The target is the RelE/StbE replicon stabilization toxin from Euryarchaeota.

Target sequence: MNEVERKRCVDSLKKLGEDPFTPRSGVSIKKLKGEKRTMYRLRVGDIRFEYFVDGKTVYVVEAFRRGRGYR

Starting nanobody, numbered sequentially along the chain: QVQLQESGGGLVQAGGSLRLSCAASGNIDNFLLMGWYRQAPGKEREFVAGIESGGSTDYADSVKGRFTISRDNAKNTVYLQMNSLKPEDTAVYYCAVLTLGSGSSNRFVFYWGQGTQVTVSS

Predicted structure:
């Protein structure tokens, strides 16, 4: 991850900390289906963060670039 | 595996100052961001200030010039110096740490403290 991408990811994750549920301008959130627990995906350029929320804590479980057959 | 404890909150008159501390227990060597959010009753939680692992700082517009975030590199502690406090700064202040999970470069965790109350009276 280069410095520009890292900065964009950190900036987007700051906004996720305010509200991890609601898709909104500049915060590209998608609710994922079909799992044991509710999962979400945040998109930042080419990078996707898959996460879940437990209480007040956001757990990002995976980060990957597009082109893995999803989007 | 990271626990955060805020301290330094309290009651202060408008124009006064407070210094919040957030002590992190556990391994945060791979942190990406340490910072502060706040939530007033009936309002959405908002970002206040953050410091990145490289030392860059960022502030919400409403606190620029009044609040300063800093970190003690040796003690895993982040501070928020709050000057020229206003009644609208009244909120519960939460410490937050975004880190890579220990032993895995593919995992990120956003840790939160329990919060400390700041009340600014006029």
């Amino acid at each position: 991850m280069n410095e520009v991408e890292r900065k964009r990811c950190v900036d987007s994750l700051k906004k996720l900390g305010e509200d991890p549920f609601t898709p909104r301008s500049g915060v590209s959130i998608k609710k994922l289906k079909g799992e044991k627990r509710t999962m979400y995906r945040l998109r930042v350029g080419d990078i996707r963060f898959e996460y879940f929320v437990d209480g007040k804590t956001v757990y990002v479980v995976e980060a990957f670039r597009r082109g893995r057959g999803y989007r | 595996q990271v626990q955060l404890q805020e301290s330094g909150g309290g009651l202060v008159q408008a124009g006064g100052s407070l210094r919040l501390s957030c002590a992190a227990s556990g391994n945060i060597d791979n942190f990406l961001l340490m910072g502060w959010y706040r939530q007033a009753p009936g309002k959405e939680r908002e970002f206040v200030a953050g410091i990145e692992s490289g030392g860059s700082t960022d502030y919400a517009d409403s606190v620029k010039g009044r609040f300063t975030i800093s970190r003690d590199n040796a003690k895993n502690t982040v501070y928020l110096q709050m000057n020229s406090l206003k009644p609208e700064d009244t909120a519960v202040y939460y410490c937050a740490v975004l880190t890579l999970g220990s032993g895995s470069s593919n995992r990120f965790v956003f840790y939160w403290g329990q919060g400390t109350q700041v009340t600014v009276s006029s």

All structures and outcomes here are computed predictions rather than measurements, and real binding may differ.

The first trial swaps the binder's Glu52 to Tyr in CDR2 and Phe108 to Asp in CDR3, and computed binding goes down. Glu52 forms salt bridges with target Arg6 and Lys7, while Phe108 rests against target Phe49 and Val60. The variant cannot be placed reliably, so its contacts are unknown. Losing the salt bridges and putting a charge on a hydrophobic patch are both plausible costs. The starting design remains the current lead.

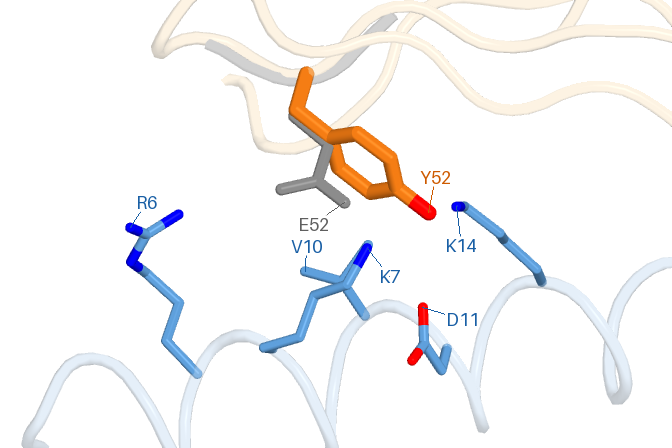
Glu52 to Tyr, laid onto the earlier pose, with the old side chain gray, the new one orange, and target Arg6, Lys7 and Asp11 among the residues in blue. Dashes in these pictures mark polar contacts in a single prediction; the description keeps to bonds found in a majority of the models.

Next come Asn106 to Pro and Arg107 to Phe in CDR3, which together are predicted to stabilize the complex. The old residues only graze the target strand from Tyr59 to Ala63. Now Pro106 meets target Val61, and Phe107 lies against Val61 and Glu62 while making a backbone hydrogen bond to Val60. Proline may stiffen the loop and the ring may help seat it along the strand, though their contributions cannot be separated. Both swaps are carried forward.

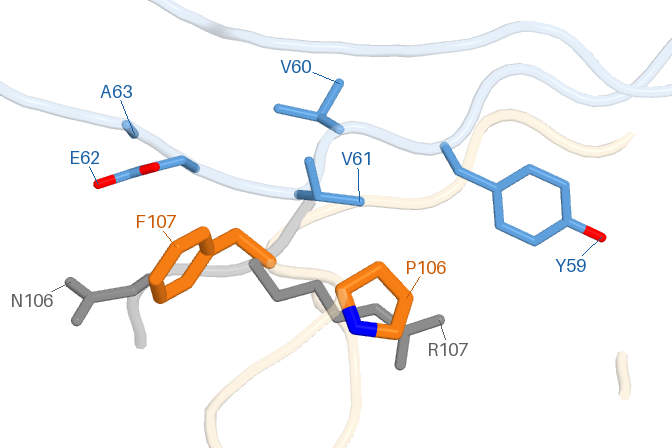
Asn106 to Pro and Arg107 to Phe beside target residues Tyr59 through Ala63.

With Phe107 to Trp and Phe110 to Thr, the nanobody is predicted to bind worse than the current lead. Trp107 touches target Val60 and Glu62 but gives up the Val61 contact and the backbone bond to Val60. Thr110 keeps its backbone bond to target Val58, yet loses the packing that the ring made against Gly17 and Val58. Either loss could loosen the loop, and neither swap is kept.

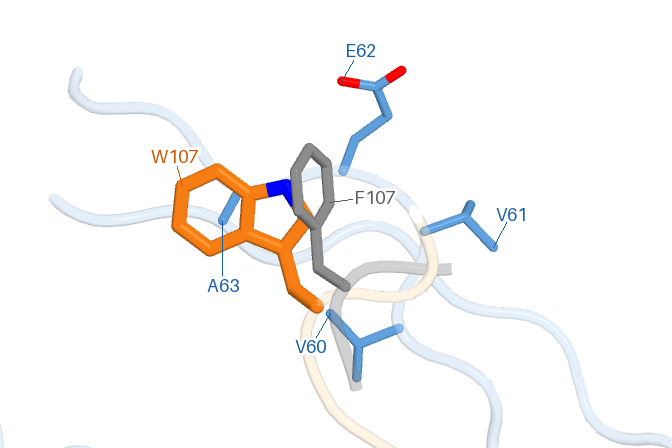
Phe107 to Trp with target Val60, Val61, Glu62 and Ala63.

The fourth trial combines Val109 to Met with Phe110 to Tyr and is predicted to destabilize the complex. In the current lead, Val109 leans on target Tyr59, and Phe110 on target Gly17 and Val58. A longer chain or an added hydroxyl may fit poorly here, but no dependable pose emerges to show it. The pair is dropped.

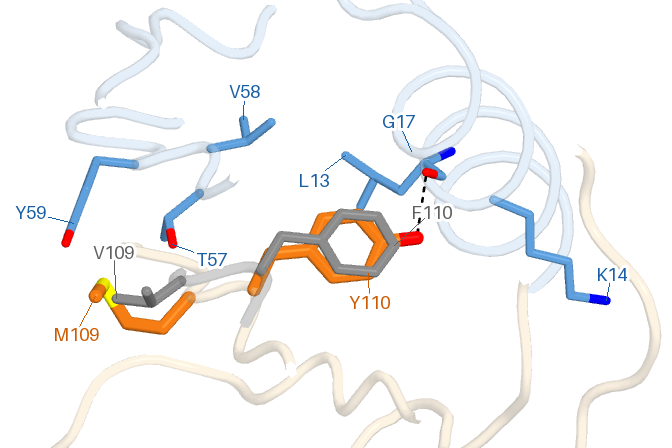
Val109 to Met and Phe110 to Tyr near target Gly17, Val58 and Tyr59.

Val109 to Ser, made alone, lowers computed binding. Valine's contact with target Tyr59 disappears, and serine finds no lasting partner. The likely reason is that a small polar side chain cannot replace the nonpolar surface valine offers the tyrosine. Val109 stays.

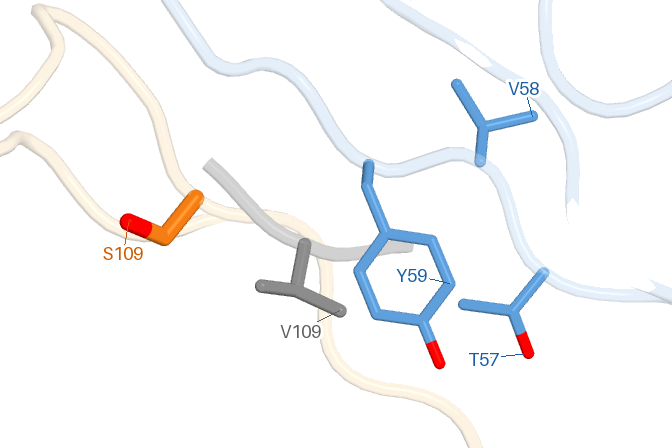
Val109 to Ser opposite target Thr57, Val58 and Tyr59.

Swapping Phe107 to Lys and Phe108 to Val gives a design predicted to bind worse. Lys107 has no steady hold on the target, although Val108 still reaches target Phe49 and Val60 and adds Leu13. Further along, binder Val109 leaves target Tyr59, and binder Phe110 loses its backbone bond to Val58. New contacts from binder Ser53 to target Arg6 and binder Trp112 to target Thr57 apparently do not make up for the loosened strand pairing. The current lead stands.

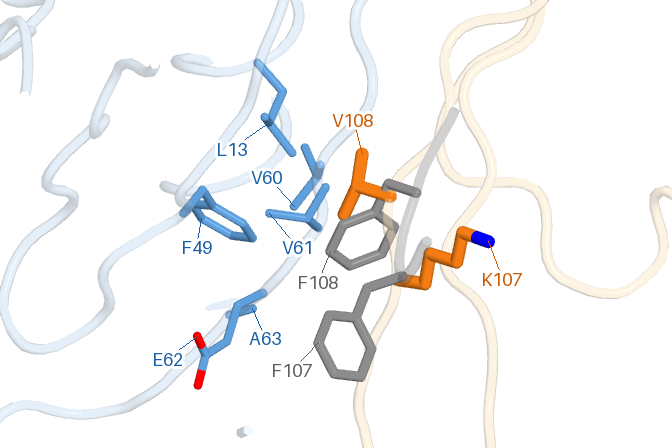
Phe107 to Lys and Phe108 to Val with target Leu13, Phe49 and Val60 through Ala63.

The seventh trial changes Leu33 to Trp in CDR1, and computed binding goes up sharply. Both side chains lie against Lys14 on the target helix, but the broad indole probably covers more of the lysine's hydrocarbon stem and may interact favorably with its charge. The framework adjusts too: binder Tyr37 trades its hydrogen bond to the Lys14 backbone for one to target Glu18 and leaves Gly17, while binder Phe47 comes off Lys14. This design becomes the current lead.

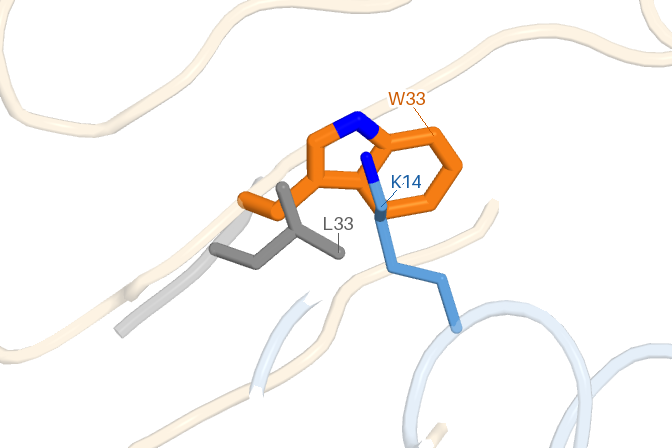
Leu33 to Trp beside target Lys14.

Ser105 to His in CDR3 leaves computed binding essentially unchanged. Histidine preserves serine's hydrogen bond to the backbone of target Val61 and adds packing against Val61 and Glu62. The extra contact brings no evident benefit, so Ser105 is retained.

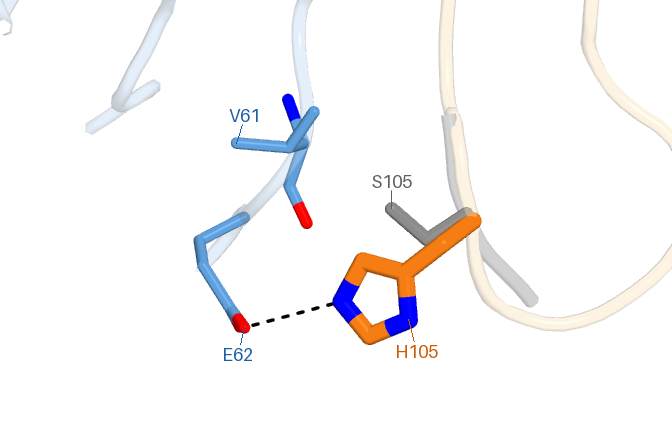
Ser105 to His next to target Val61 and Glu62.

Leu98 to Arg and Pro106 to Leu, both in CDR3, are predicted to destabilize the complex severely. Leu98 normally meets target Leu13, whereas Pro106 only skims the target strand in the current lead. The variant has no trustworthy pose. A charge beside Leu13 could be costly, as could losing proline's restraint on the loop, and both swaps are discarded.

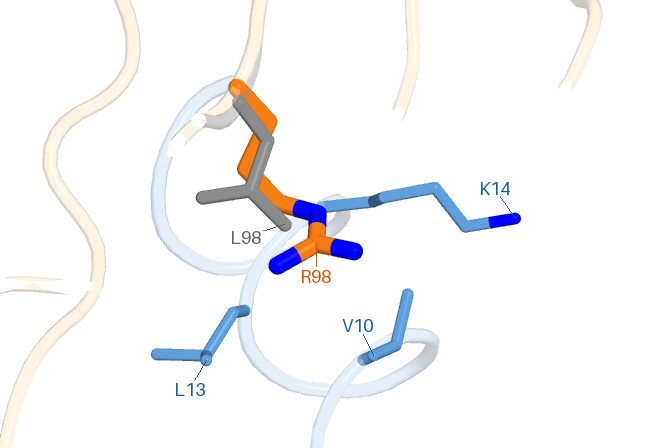
Leu98 to Arg, superimposed on the earlier pose, with target Val10, Leu13 and Lys14.

In the tenth trial, CDR1 takes Leu32 to Arg and Trp33 to Asp, and computed binding falls steeply. Arg32 loses leucine's contact with target Val10. Asp33 forms a salt bridge with target Lys14, but binder Glu52 loses its own with target Lys7, and binder Tyr37 switches from Glu18 back to the Lys14 backbone. Pairing with the lysine's charge seems not to repay the nonpolar contact lost across these positions. Leu32 and Trp33 remain.

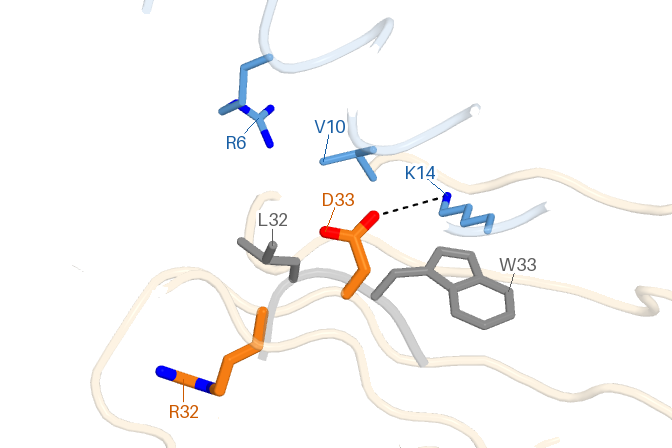
Leu32 to Arg and Trp33 to Asp with target Arg6, Val10 and Lys14.

With Val109 to Phe alone, the nanobody is predicted to bind far worse. The ring still touches target Tyr59, and binder Pro106 and Trp112 even gain contacts with target Val61 and Gly17, respectively. The contacts do not explain the drop. Taken with the serine result, it suggests that this position needs a side chain both nonpolar and compact, and valine is kept.

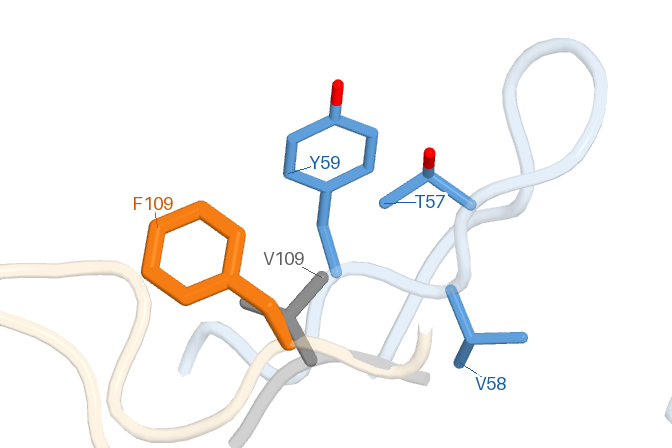
Val109 to Phe opposite target Thr57, Val58 and Tyr59.

Ser105 to Gly together with Phe110 to Glu sends computed binding far down. In the current lead, Ser105 bonds to the backbone of target Val61, while Phe110 covers target Gly17 and pairs with the Val58 backbone. No reliable placement is found for the variant. Glycine may make the loop too mobile, and glutamate may be unwelcome where a ring sat, near target Glu18. Neither is adopted.

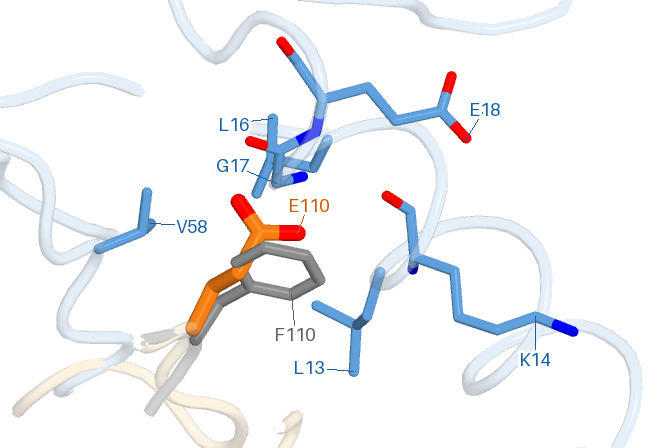
Phe110 to Glu, overlaid on the earlier pose, near target Lys14, Gly17, Glu18 and Val58.

The thirteenth trial, Leu32 to Asp with Leu98 to Val, is predicted to destabilize the complex greatly. Asp32 keeps the contact with target Val10 and adds a salt bridge to Arg6, and Val98 touches target Val10 and Lys14 as well as Leu13. But the pose shifts. Binder Leu100 now meets target Arg6, Val10 and Phe49, while binder Ser105 and Phe107 lose their hydrogen bonds to the target strand and Phe107 leaves Val61. Strand pairing appears to be worth more than the new contacts, and the current lead is unchanged.

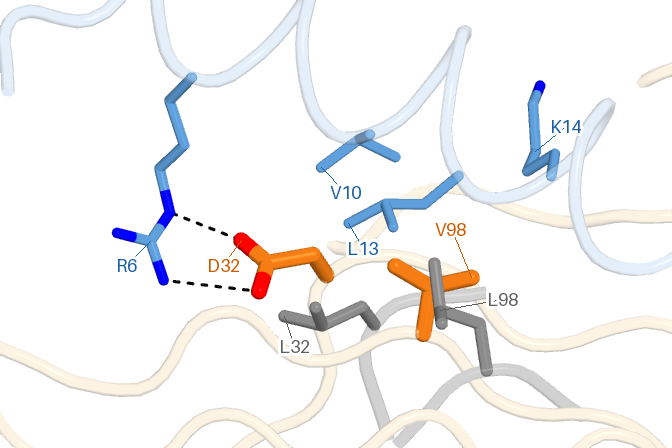
Leu32 to Asp and Leu98 to Val with target Arg6, Val10, Leu13 and Lys14.

A variant carrying Phe107 to Gly and Phe108 to Arg is predicted to bind much worse. Phe107 lies along target Val61 to Ala63, Phe108 sits among target Leu13, Phe49 and Val60, and both pair with the Val60 backbone. The new pose is too uncertain to read, but stripping out both rings and bringing a charge to that nonpolar patch would plausibly undo the anchorage. Both phenylalanines stay.

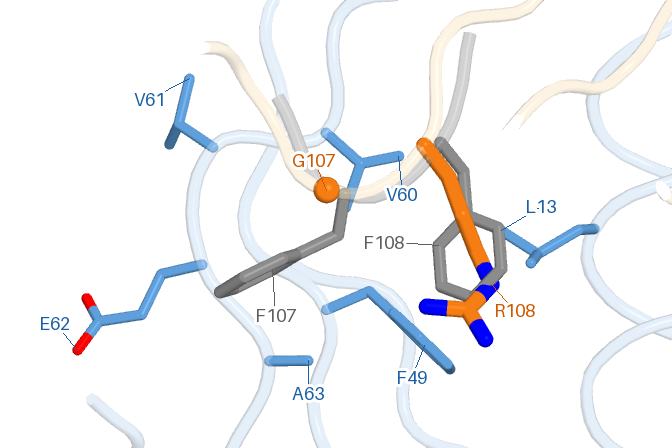
Phe107 to Gly and Phe108 to Arg with target Leu13, Phe49 and Val60 through Ala63.

After Phe31 to Ile in CDR1 and Leu100 to Gly in CDR3, computed binding goes up. Neither position holds a steady contact with the target before or after, and the only change elsewhere is that binder Phe107 leaves target Ala63. The contacts offer no explanation, though an indirect effect on loop shape is possible. Both swaps join the current lead.

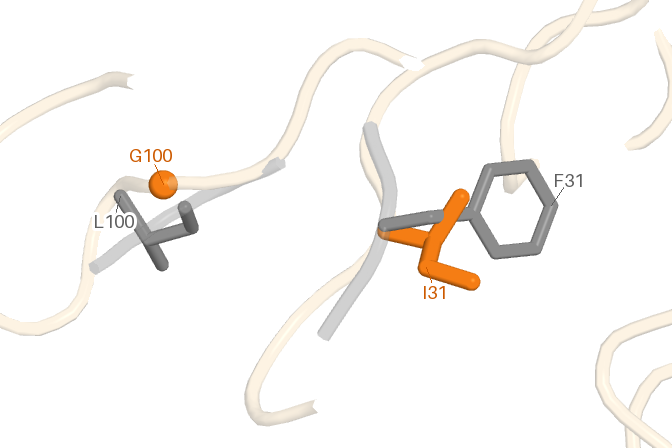
Phe31 to Ile and Leu100 to Gly, with no target residue near enough to draw.

The sixteenth trial pairs Phe107 to Tyr with Phe110 to Glu, and computed binding drops a long way. Phe107 contacts target Val61 and Glu62, and Phe110 now lies against target Lys14 and Gly17. The variant settles into no convincing pose. The same happened in the earlier trial containing Glu110, which casts suspicion on that charge, although it is never tested alone. The pair is rejected.

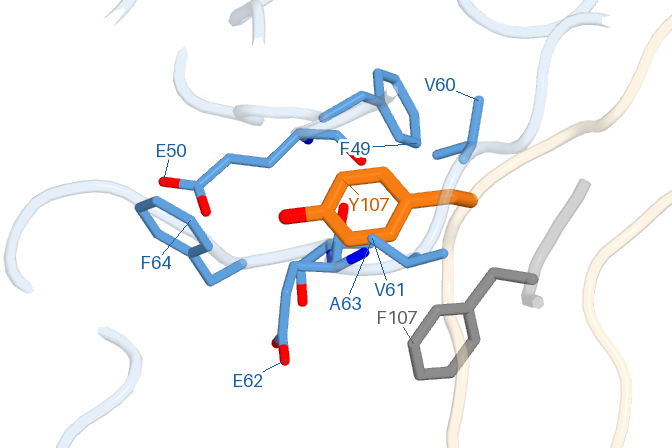
Phe107 to Tyr, laid onto the earlier pose, with target Phe49, Glu50 and Val60 through Phe64.

The best design overall comes from the fifteenth trial and is predicted to bind far better than the start. It carries Phe31 to Ile, Leu33 to Trp, Leu100 to Gly, Asn106 to Pro and Arg107 to Phe, and its interface is modelled with confidence.

Final sequence: QVQLQESGGGLVQAGGSLRLSCAASGNIDNILWMGWYRQAPGKEREFVAGIESGGSTDYADSVKGRFTISRDNAKNTVYLQMNSLKPEDTAVYYCAVLTGGSGSSPFFVFYWGQGTQVTVSS

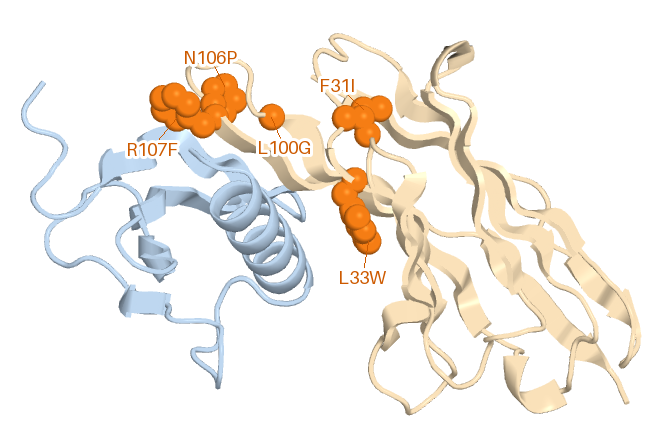
The whole final complex, with the target pale blue, the binder pale orange and the side chains that differ from the start as orange spheres.

Against this target, the predictions favor a CDR3 that pairs backbone to backbone with target Val58 and Val60 and presents mostly nonpolar side chains. On the binder, that means Pro106 followed by Phe107 along target Val61 and Glu62, Phe108 in the patch formed by target Leu13, Phe49 and Val60, a compact Val109 on target Tyr59, and Phe110 over target Lys14 and Gly17. Serine and histidine serve about equally at binder position 105.

On the target helix, the clearest predicted gain comes from the large aromatic ring of binder Trp33 against Lys14. Around it, binder Leu98 meets target Leu13, binder Tyr37 bonds to target Glu18, and binder Glu52 pairs with target Lys7.

The predictions disfavor both a small polar residue and a bulky ring at binder position 109. Every variant that puts a charge in place of a nonpolar interface residue also fares worse, though each carries a second swap. New salt bridges or added contacts appear to be a poor trade when they cost the nonpolar cover on the helix or the pairing with the strand.